The target is a bacterial hydrogenase formation chaperone of the HypC/HybG/HupF family.

Target sequence: MCISFPGKIIAFNEEKDLALIEIGSTRREVSLDLLDEKADLGDYLLCHAGFAIHRLDADEAEVSLKALQEIIDNEIY

Starting minibinder sequence: HHPSPFFRMMRNIIRSIYRKVFRVLRRLDPEAADEFERRFREFDREFEKLRYDDDNREIMLAFLEFLRMLDKYFEIIREKKAQQ

Predicted structure:
Amino acid sequence: MCISFPGKIIAFNEEKDLALIEIGSTRREVSLDLLDEKADLGDYLLCHAGFAIHRLDADEAEVSLKALQEIIDNEIY
Amino acid sequence: HHPSPFFRMMRNIIRSIYRKVFRVLRRLDPEAADEFERRFREFDREFEKLRYDDDNREIMLAFLEFLRMLDKYFEIIREKKAQQ
């Protein structure tokens, strides 16, 4: 099960239908097909099932990551 | 009495995601889109009960539940797009 972490956009493919996002030390490629808002390098994308589903600014990403980390710490016990 | 900033942010995110997925799903599988809308209305009613919750953990857990609901509909979207 993939928990959706915000990932920072570090690159786009030539066709601009995929973004490479960085989450911690890992990178993954996500589809922009569902995203209906403009996203630029350095923005954060909330992703699920290989699709970008929402664009976050850095402040939103930080708050979301903090809340998500609290859940992970609790469930991993 | 005011909803927390984190609740408002998450509500906006959840509703934005819902609208995007619903729009695509309605085009690809209208019956699944109707089901999704009904499930989302039930989810949204329960989510609104958290508007004064100071514990961002409960709000984020609800968001993760919403993402799990999306799994079925993302499978449908993926299947229908592969047929195109």
């Amino acid at each position: 099960m993939c928990i959706s972490f915000p990932g920072k956009i570090i690159a786009f493919n030539e066709e601009k239908d995929l973004a490479l996002i960085e989450i911690g030390s890992t990178r993954r490629e996500v589809s922009l097909d569902l995203l209906d808002e403009k996203a630029d390098l350095g923005d954060y994308l909330l992703c699920h099932a290989g699709f970008a589903i929402h664009r976050l600014d850095a402040d939103e990403a930080e708050v979301s990551l903090k809340a998500l980390q609290e859940i992970i710490d609790n469930e991993i016990y | 009495h005011h909803p927390s900033p984190f609740f408002r942010m998450m509500r906006n995110i959840i509703r934005s995601i819902y609208r995007k997925v619903f729009r695509v799903l309605r085009r690809l599988d209208p019956e699944a889109a109707d089901e999704f809308e009904r499930r989302f209305r039930e989810f949204d009613r329960e989510f609104e009960k958290l508007r004064y919750d100071d514990d961002n953990r409960e709000i984020m857990l609800a968001f993760l539940e919403f993402l799990r609901m999306l799994d079925k509909y993302f499978e449908i979207i993926r299947e229908k797009k592969a047929q195109q």

Every structure and binding outcome here is a computed prediction, not a measurement.

## Trial 1

Problem: Would changing M to R at binder position 9 be a predicted gain or loss for binding?

Solution: A loss, so the starting design remains the incumbent, the best so far. In helix 1, the binder's M9 rests against target E60 and V63. With arginine, the binder cannot be placed reliably, possibly because a charged group fits poorly beside the nonpolar valine.

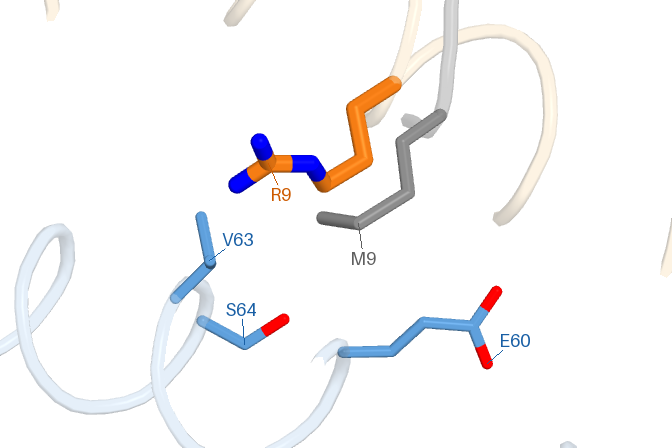
M (gray) to R (orange) at binder position 9, with target E60, V63 and S64 in blue. Each close-up shows one of several predicted models, with close polar atoms joined by dashes; some don't hold up in repeat predictions, and the text doesn't count them.

## Trial 2

Problem: True or false: with R to S at position 68 and R to A at position 78, the binder is predicted to bind less well than the incumbent.

Solution: False; it is predicted to bind about as well, and the incumbent stays. In helix 3, the binder's R68 touches target M1, and its R78 hydrogen bonds to the backbone of target A49. Neither small replacement keeps a steady contact, and the salt bridge from binder R23 to target D36 also goes. Together, these contacts appear dispensable here.

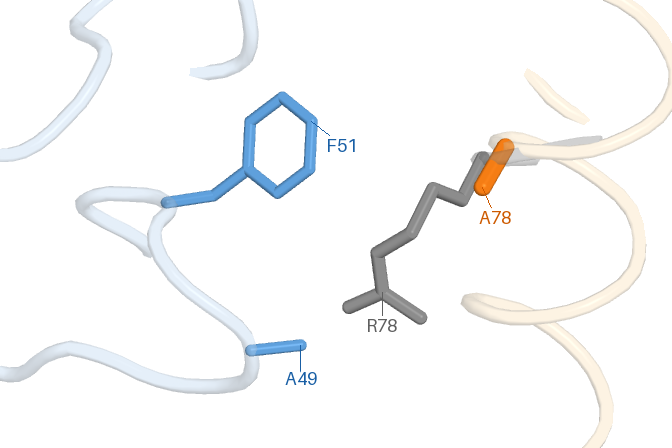
R to A at binder position 78, with target A49 and F51.

## Trial 3

Problem: Is predicted binding gained or reduced with F to H at position 6 and R to L at position 78?

Solution: Reduced. In helix 1, the binder's F6 lies against target V63 and A67, whereas histidine only grazes V63. Binder position 78 trades its hydrogen bond to target A49 for packing against F51. A polar ring on a nonpolar patch may be the cost, but the changes are not tested separately.

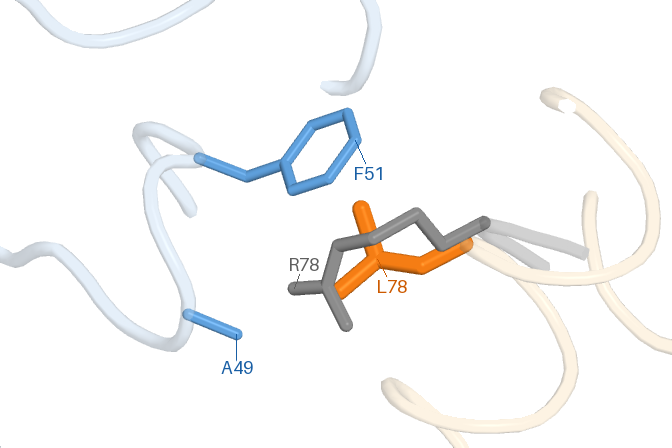
R to L at binder position 78, with target A49 and F51.

## Trial 4

Problem: Quick question: do F to I at position 6 and R to K at position 57 improve predicted binding?

Solution: No, it gets worse. Isoleucine keeps target V63 but loses A67. In helix 3, the binder's R57 brushes target I71 and N74, while lysine brushes N74 and E75. Binder M60 also loses target S64. Thinner packing along this target helix is a plausible cause, though either change could be responsible.

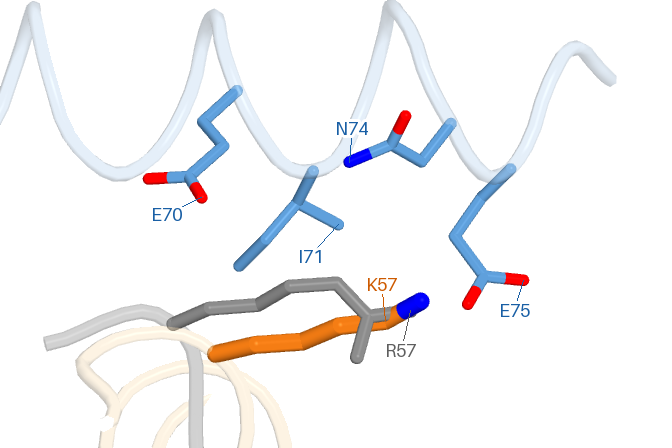
R to K at binder position 57, with target E70, I71, N74 and E75.

## Trial 5

Problem: Is M to L at position 60, together with F to V at position 74, a predicted upgrade?

Solution: No, a large downgrade. Both sit in binder helix 3, where M60 meets target S64, A67 and I71, and F74 nestles among target L34, H48, A49, F51 and I53. The variant has no dependable placement on the target. Shorter, branched side chains may fail to fill one or both sites.

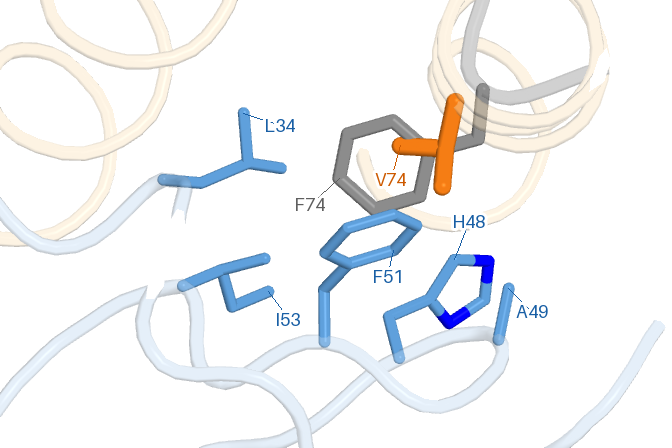
F to V at binder position 74, with target L34, H48, A49, F51 and I53.

## Trial 6

Problem: Would I to L at position 13 plus L to Y at position 67 be a gain or a loss for modelled binding?

Solution: A loss. The binder's I13 sits against target H54 and L56, while its L67 meets target H48 through packing and a backbone hydrogen bond. The new complex is too uncertain to read contacts from. Bulky tyrosine may crowd the interface, although the leucine could also contribute.

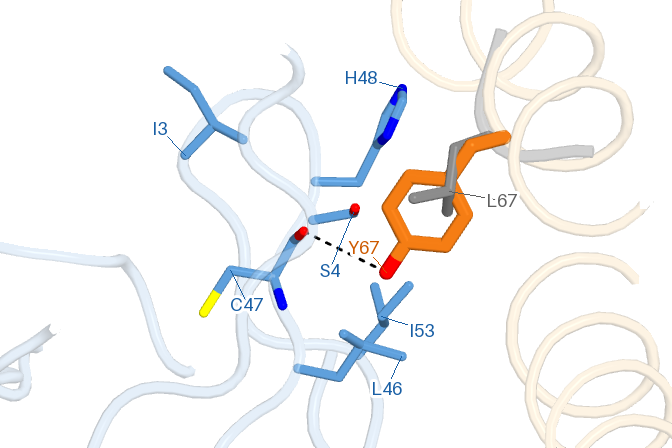
L to Y at binder position 67, with target I3, S4, L46, C47, H48 and I53.

## Trial 7

Problem: True or false: with I to S at position 14, the binder is no longer expected to bind as well as the incumbent.

Solution: False; it is expected to bind better, and the design with S14 becomes the incumbent. Neither residue at this helix 1 position steadily touches the target. Elsewhere, binder R57 gains packing against target I71, and binder M60 against target L68. The smaller side chain may let the helices settle differently, an indirect effect.

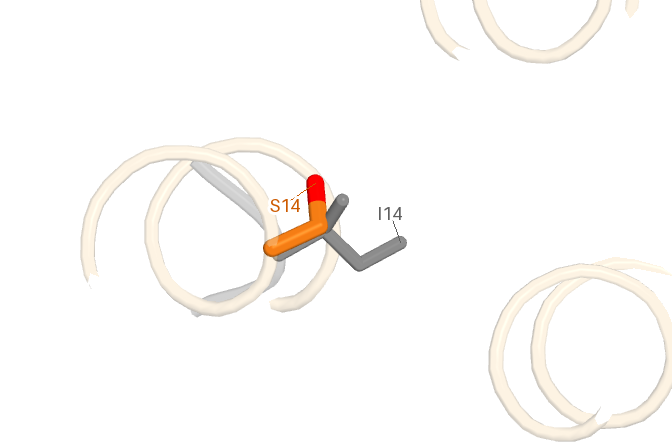
I to S at binder position 14, with no target residue close enough to draw.

## Trial 8

Problem: Is computed binding gained or reduced with N to L at position 56?

Solution: Neither; it is about unchanged, and the change is dropped. In helix 3, the binder's N56 skims target A67, while leucine leans on target K66. Binder R78 meanwhile loses its packing against target F51, so gain and loss may cancel.

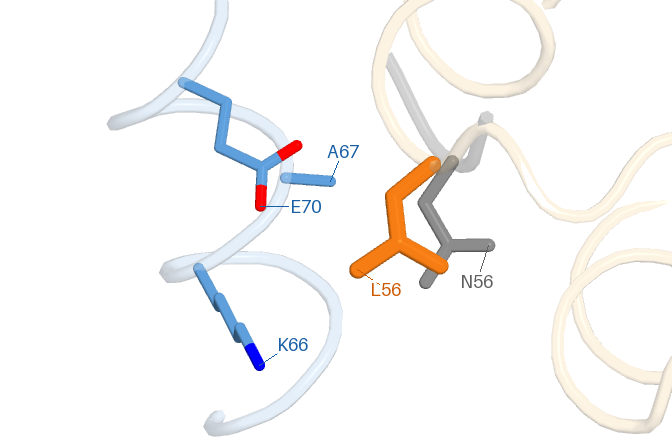
N to L at binder position 56, with target K66, A67 and E70.

## Trial 9

Problem: Quick question: does F to W at position 63 strengthen predicted binding?

Solution: No, it stays about the same, and the incumbent holds. The binder's F63, in helix 3, presses against target L46, which the larger tryptophan hardly touches. Binder R57 picks up target E70, while binder R78 loses target F51. The bigger ring seems to reshuffle contacts without improving the fit.

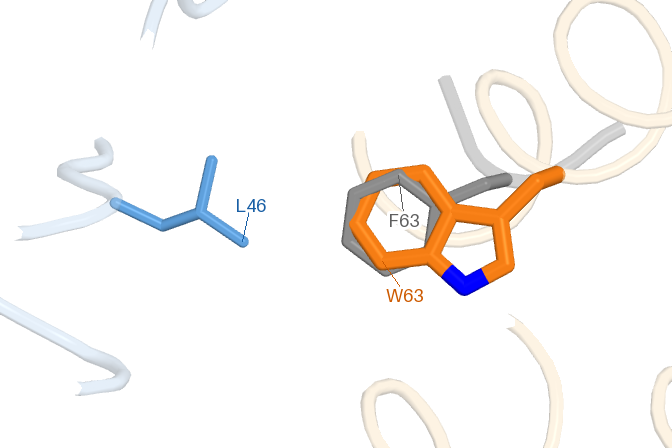
F to W at binder position 63, with target L46.

## Trial 10

Problem: Is R to I at position 68 a predicted upgrade?

Solution: No, a downgrade. The incumbent's R68 only brushes target M1 and H48, and isoleucine makes no lasting contact. The contacts do not explain the result, since serine also loses touch with the target in trial 2, where the paired changes carry no clear cost.

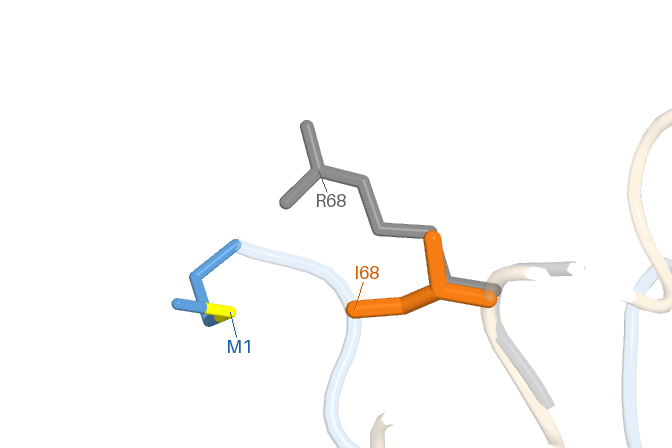
R to I at binder position 68, with target M1.

## Trial 11

Problem: Would F to L at position 6 be a gain or a loss for predicted binding?

Solution: A large loss. Phenylalanine spans target V63 and A67, but leucine keeps only A67. Binder M9 gains target S64, while binder R57 and M60 lose target I71 and S64, respectively. This single change suggests that nonpolar character is not enough: like histidine and isoleucine, leucine fails to cover the whole patch.

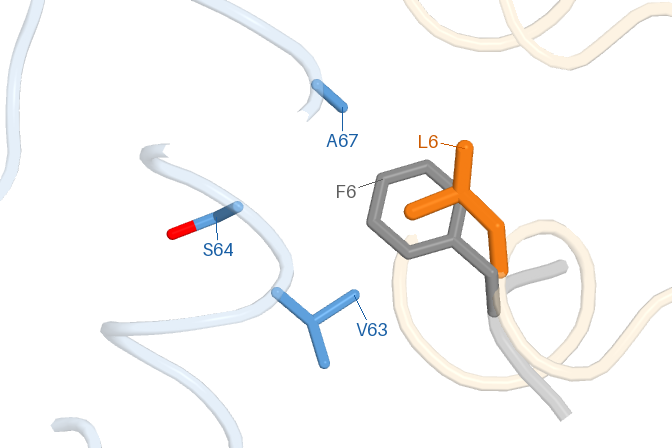
F to L at binder position 6, with target V63, S64 and A67.

## Trial 12

Problem: True or false: with F to E at position 6 and I to E at position 13, predicted binding falls below the incumbent's.

Solution: True, and by a wide margin. The binder's F6 covers target V63 and A67, and its I13 covers target H54 and L56. With the glutamates, no trustworthy bound arrangement emerges. Burying charges against these largely nonpolar patches is probably costly, though each change's share is unknown.

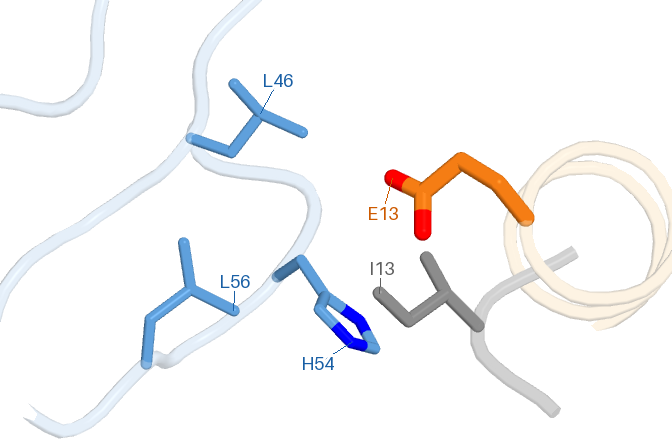
I to E at binder position 13, with target L46, H54 and L56.

## Trial 13

Problem: Is modelled binding gained or reduced with E to A at position 42 and R to A at position 78?

Solution: Gained, and both alanines join S14 in the new incumbent. Binder position 42, in helix 2, has no stable target contact before or after. Position 78 gives up its hydrogen bond to the backbone of target A49 and its packing against F51. The contacts do not account for the gain. Alanine's preference for helices might help, but neither change can be credited alone.

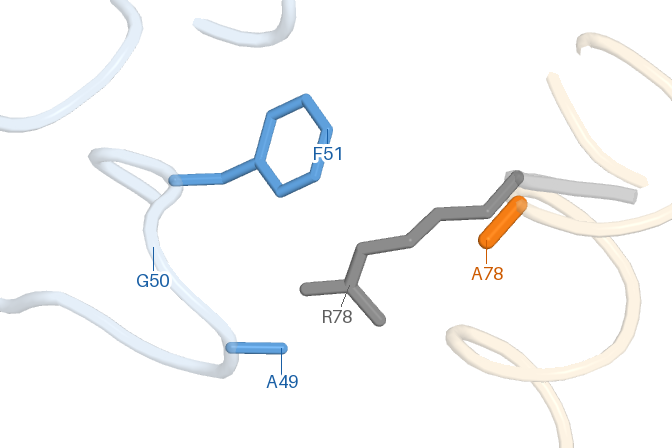
R to A at binder position 78, with target A49, G50 and F51.

## Trial 14

Problem: Quick question: does I to M at position 13 raise expected binding?

Solution: No, it stays about level, so the binder keeps I13. Methionine lies against target H54 and L56 as isoleucine does, although binder S16 loses its hydrogen bond to H54 and binder R57 loses target N74. Methionine's flexible, nonpolar chain seems able to adapt to this site.

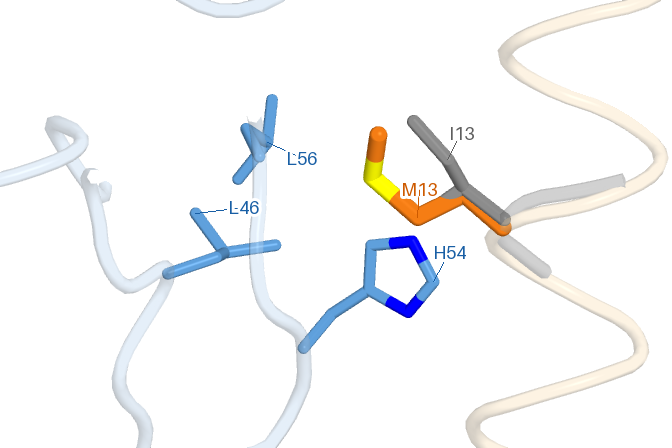
I to M at binder position 13, with target L46, H54 and L56.

## Trial 15

Problem: Is F to L at position 74 an upgrade in the predictions?

Solution: No, a downgrade. Leucine retains target H48, A49 and F51 but loses L34 and I53. Binder I77 and A78 now meet target F51, and binder K81 meets target D33. These additions apparently cannot replace the reach of the aromatic ring across the pocket.

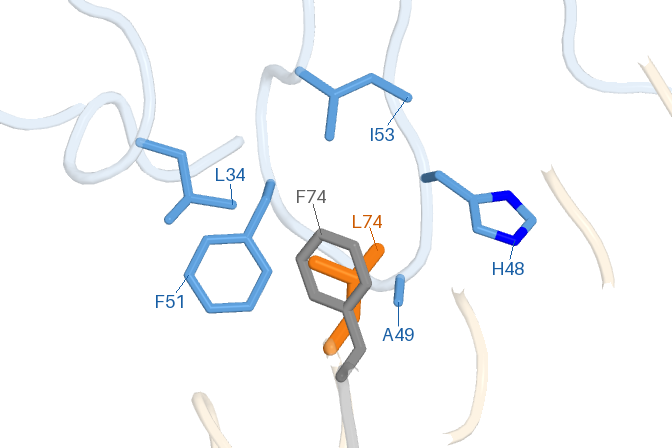
F to L at binder position 74, with target L34, H48, A49, F51 and I53.

## Trial 16

Problem: Would R to V at position 68 with F to T at position 74 be a computed gain or loss for binding?

Solution: A large loss. Valine keeps arginine's contact with target M1, but threonine loses target L34 and I53 and only grazes H48, A49 and F51. Binder I77 and A78 gain target L34 and F51, respectively, while binder R57 loses target N74. A small polar residue probably leaves the pocket underfilled, though valine may add to the cost, as the similar isoleucine is unfavorable at position 68.

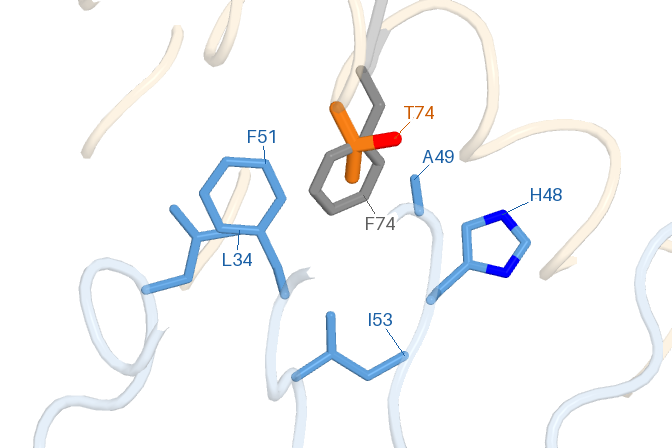
F to T at binder position 74, with target L34, H48, A49, F51 and I53.

## Trial 17

Problem: True or false: with R to K at position 26, the binder is predicted to bind less well than the incumbent.

Solution: False; it is predicted to bind about as well, and the incumbent stays. This helix 1 change preserves the positive charge, and neither side chain holds a target contact. Binder R23 gains a salt bridge to target D36 without evident benefit.

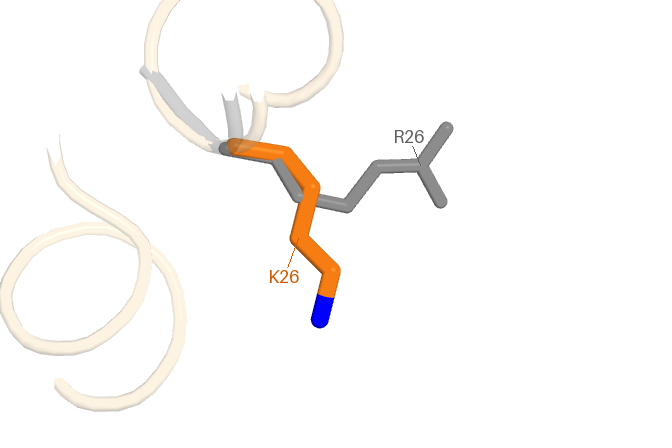
R to K at binder position 26, with no target residue close enough to draw.

## What the predictions favor

The best design overall is the one from trial 13: HHPSPFFRMMRNISRSIYRKVFRVLRRLDPEAADEFERRFRAFDREFEKLRYDDDNREIMLAFLEFLRMLDKYFEIIAEKKAQQ

It carries I to S at position 14, E to A at position 42 and R to A at position 78. Its interface is modelled with confidence, and it is predicted to bind far better than the starting design, although none of the new side chains steadily touches the target.

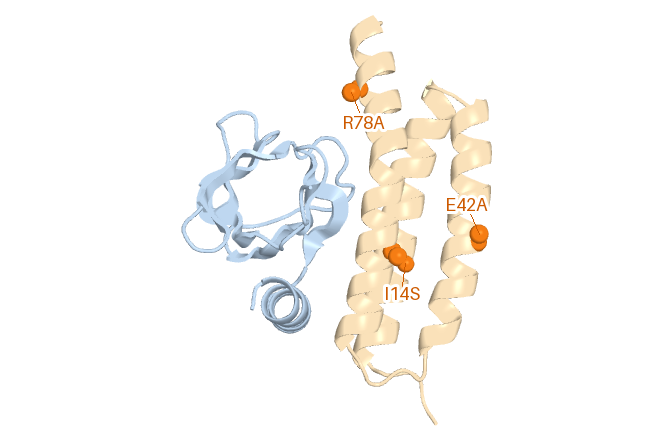
The final complex, with the target in pale blue, the binder in pale orange and the side chains that differ from the start as orange spheres.

The predictions favor a largely nonpolar face built from binder helices 1 and 3. The clearest preferences are for phenylalanine at position 6, spanning target V63 and A67, and at position 74, among target L34, H48, A49, F51 and I53. Binder position 13 accepts isoleucine or methionine against target H54 and L56, position 63 accepts phenylalanine or tryptophan near target L46, and position 9 prefers methionine to arginine.

The binder's I17, V24, R57, M60, L61, L64 and L70 extend the packing. Its S16 and K20 hydrogen bond to target H54, its L67 and D71 to target H48, and its K20 forms a salt bridge with target D36. None of these positions is changed alone, so their individual needs remain uncertain.

The changes to avoid are smaller or polar replacements for the binder's F6 and F74, charges on its nonpolar face, and isoleucine in place of its R68. The predicted gains come from keeping that face intact and placing small residues outside it or at its edge.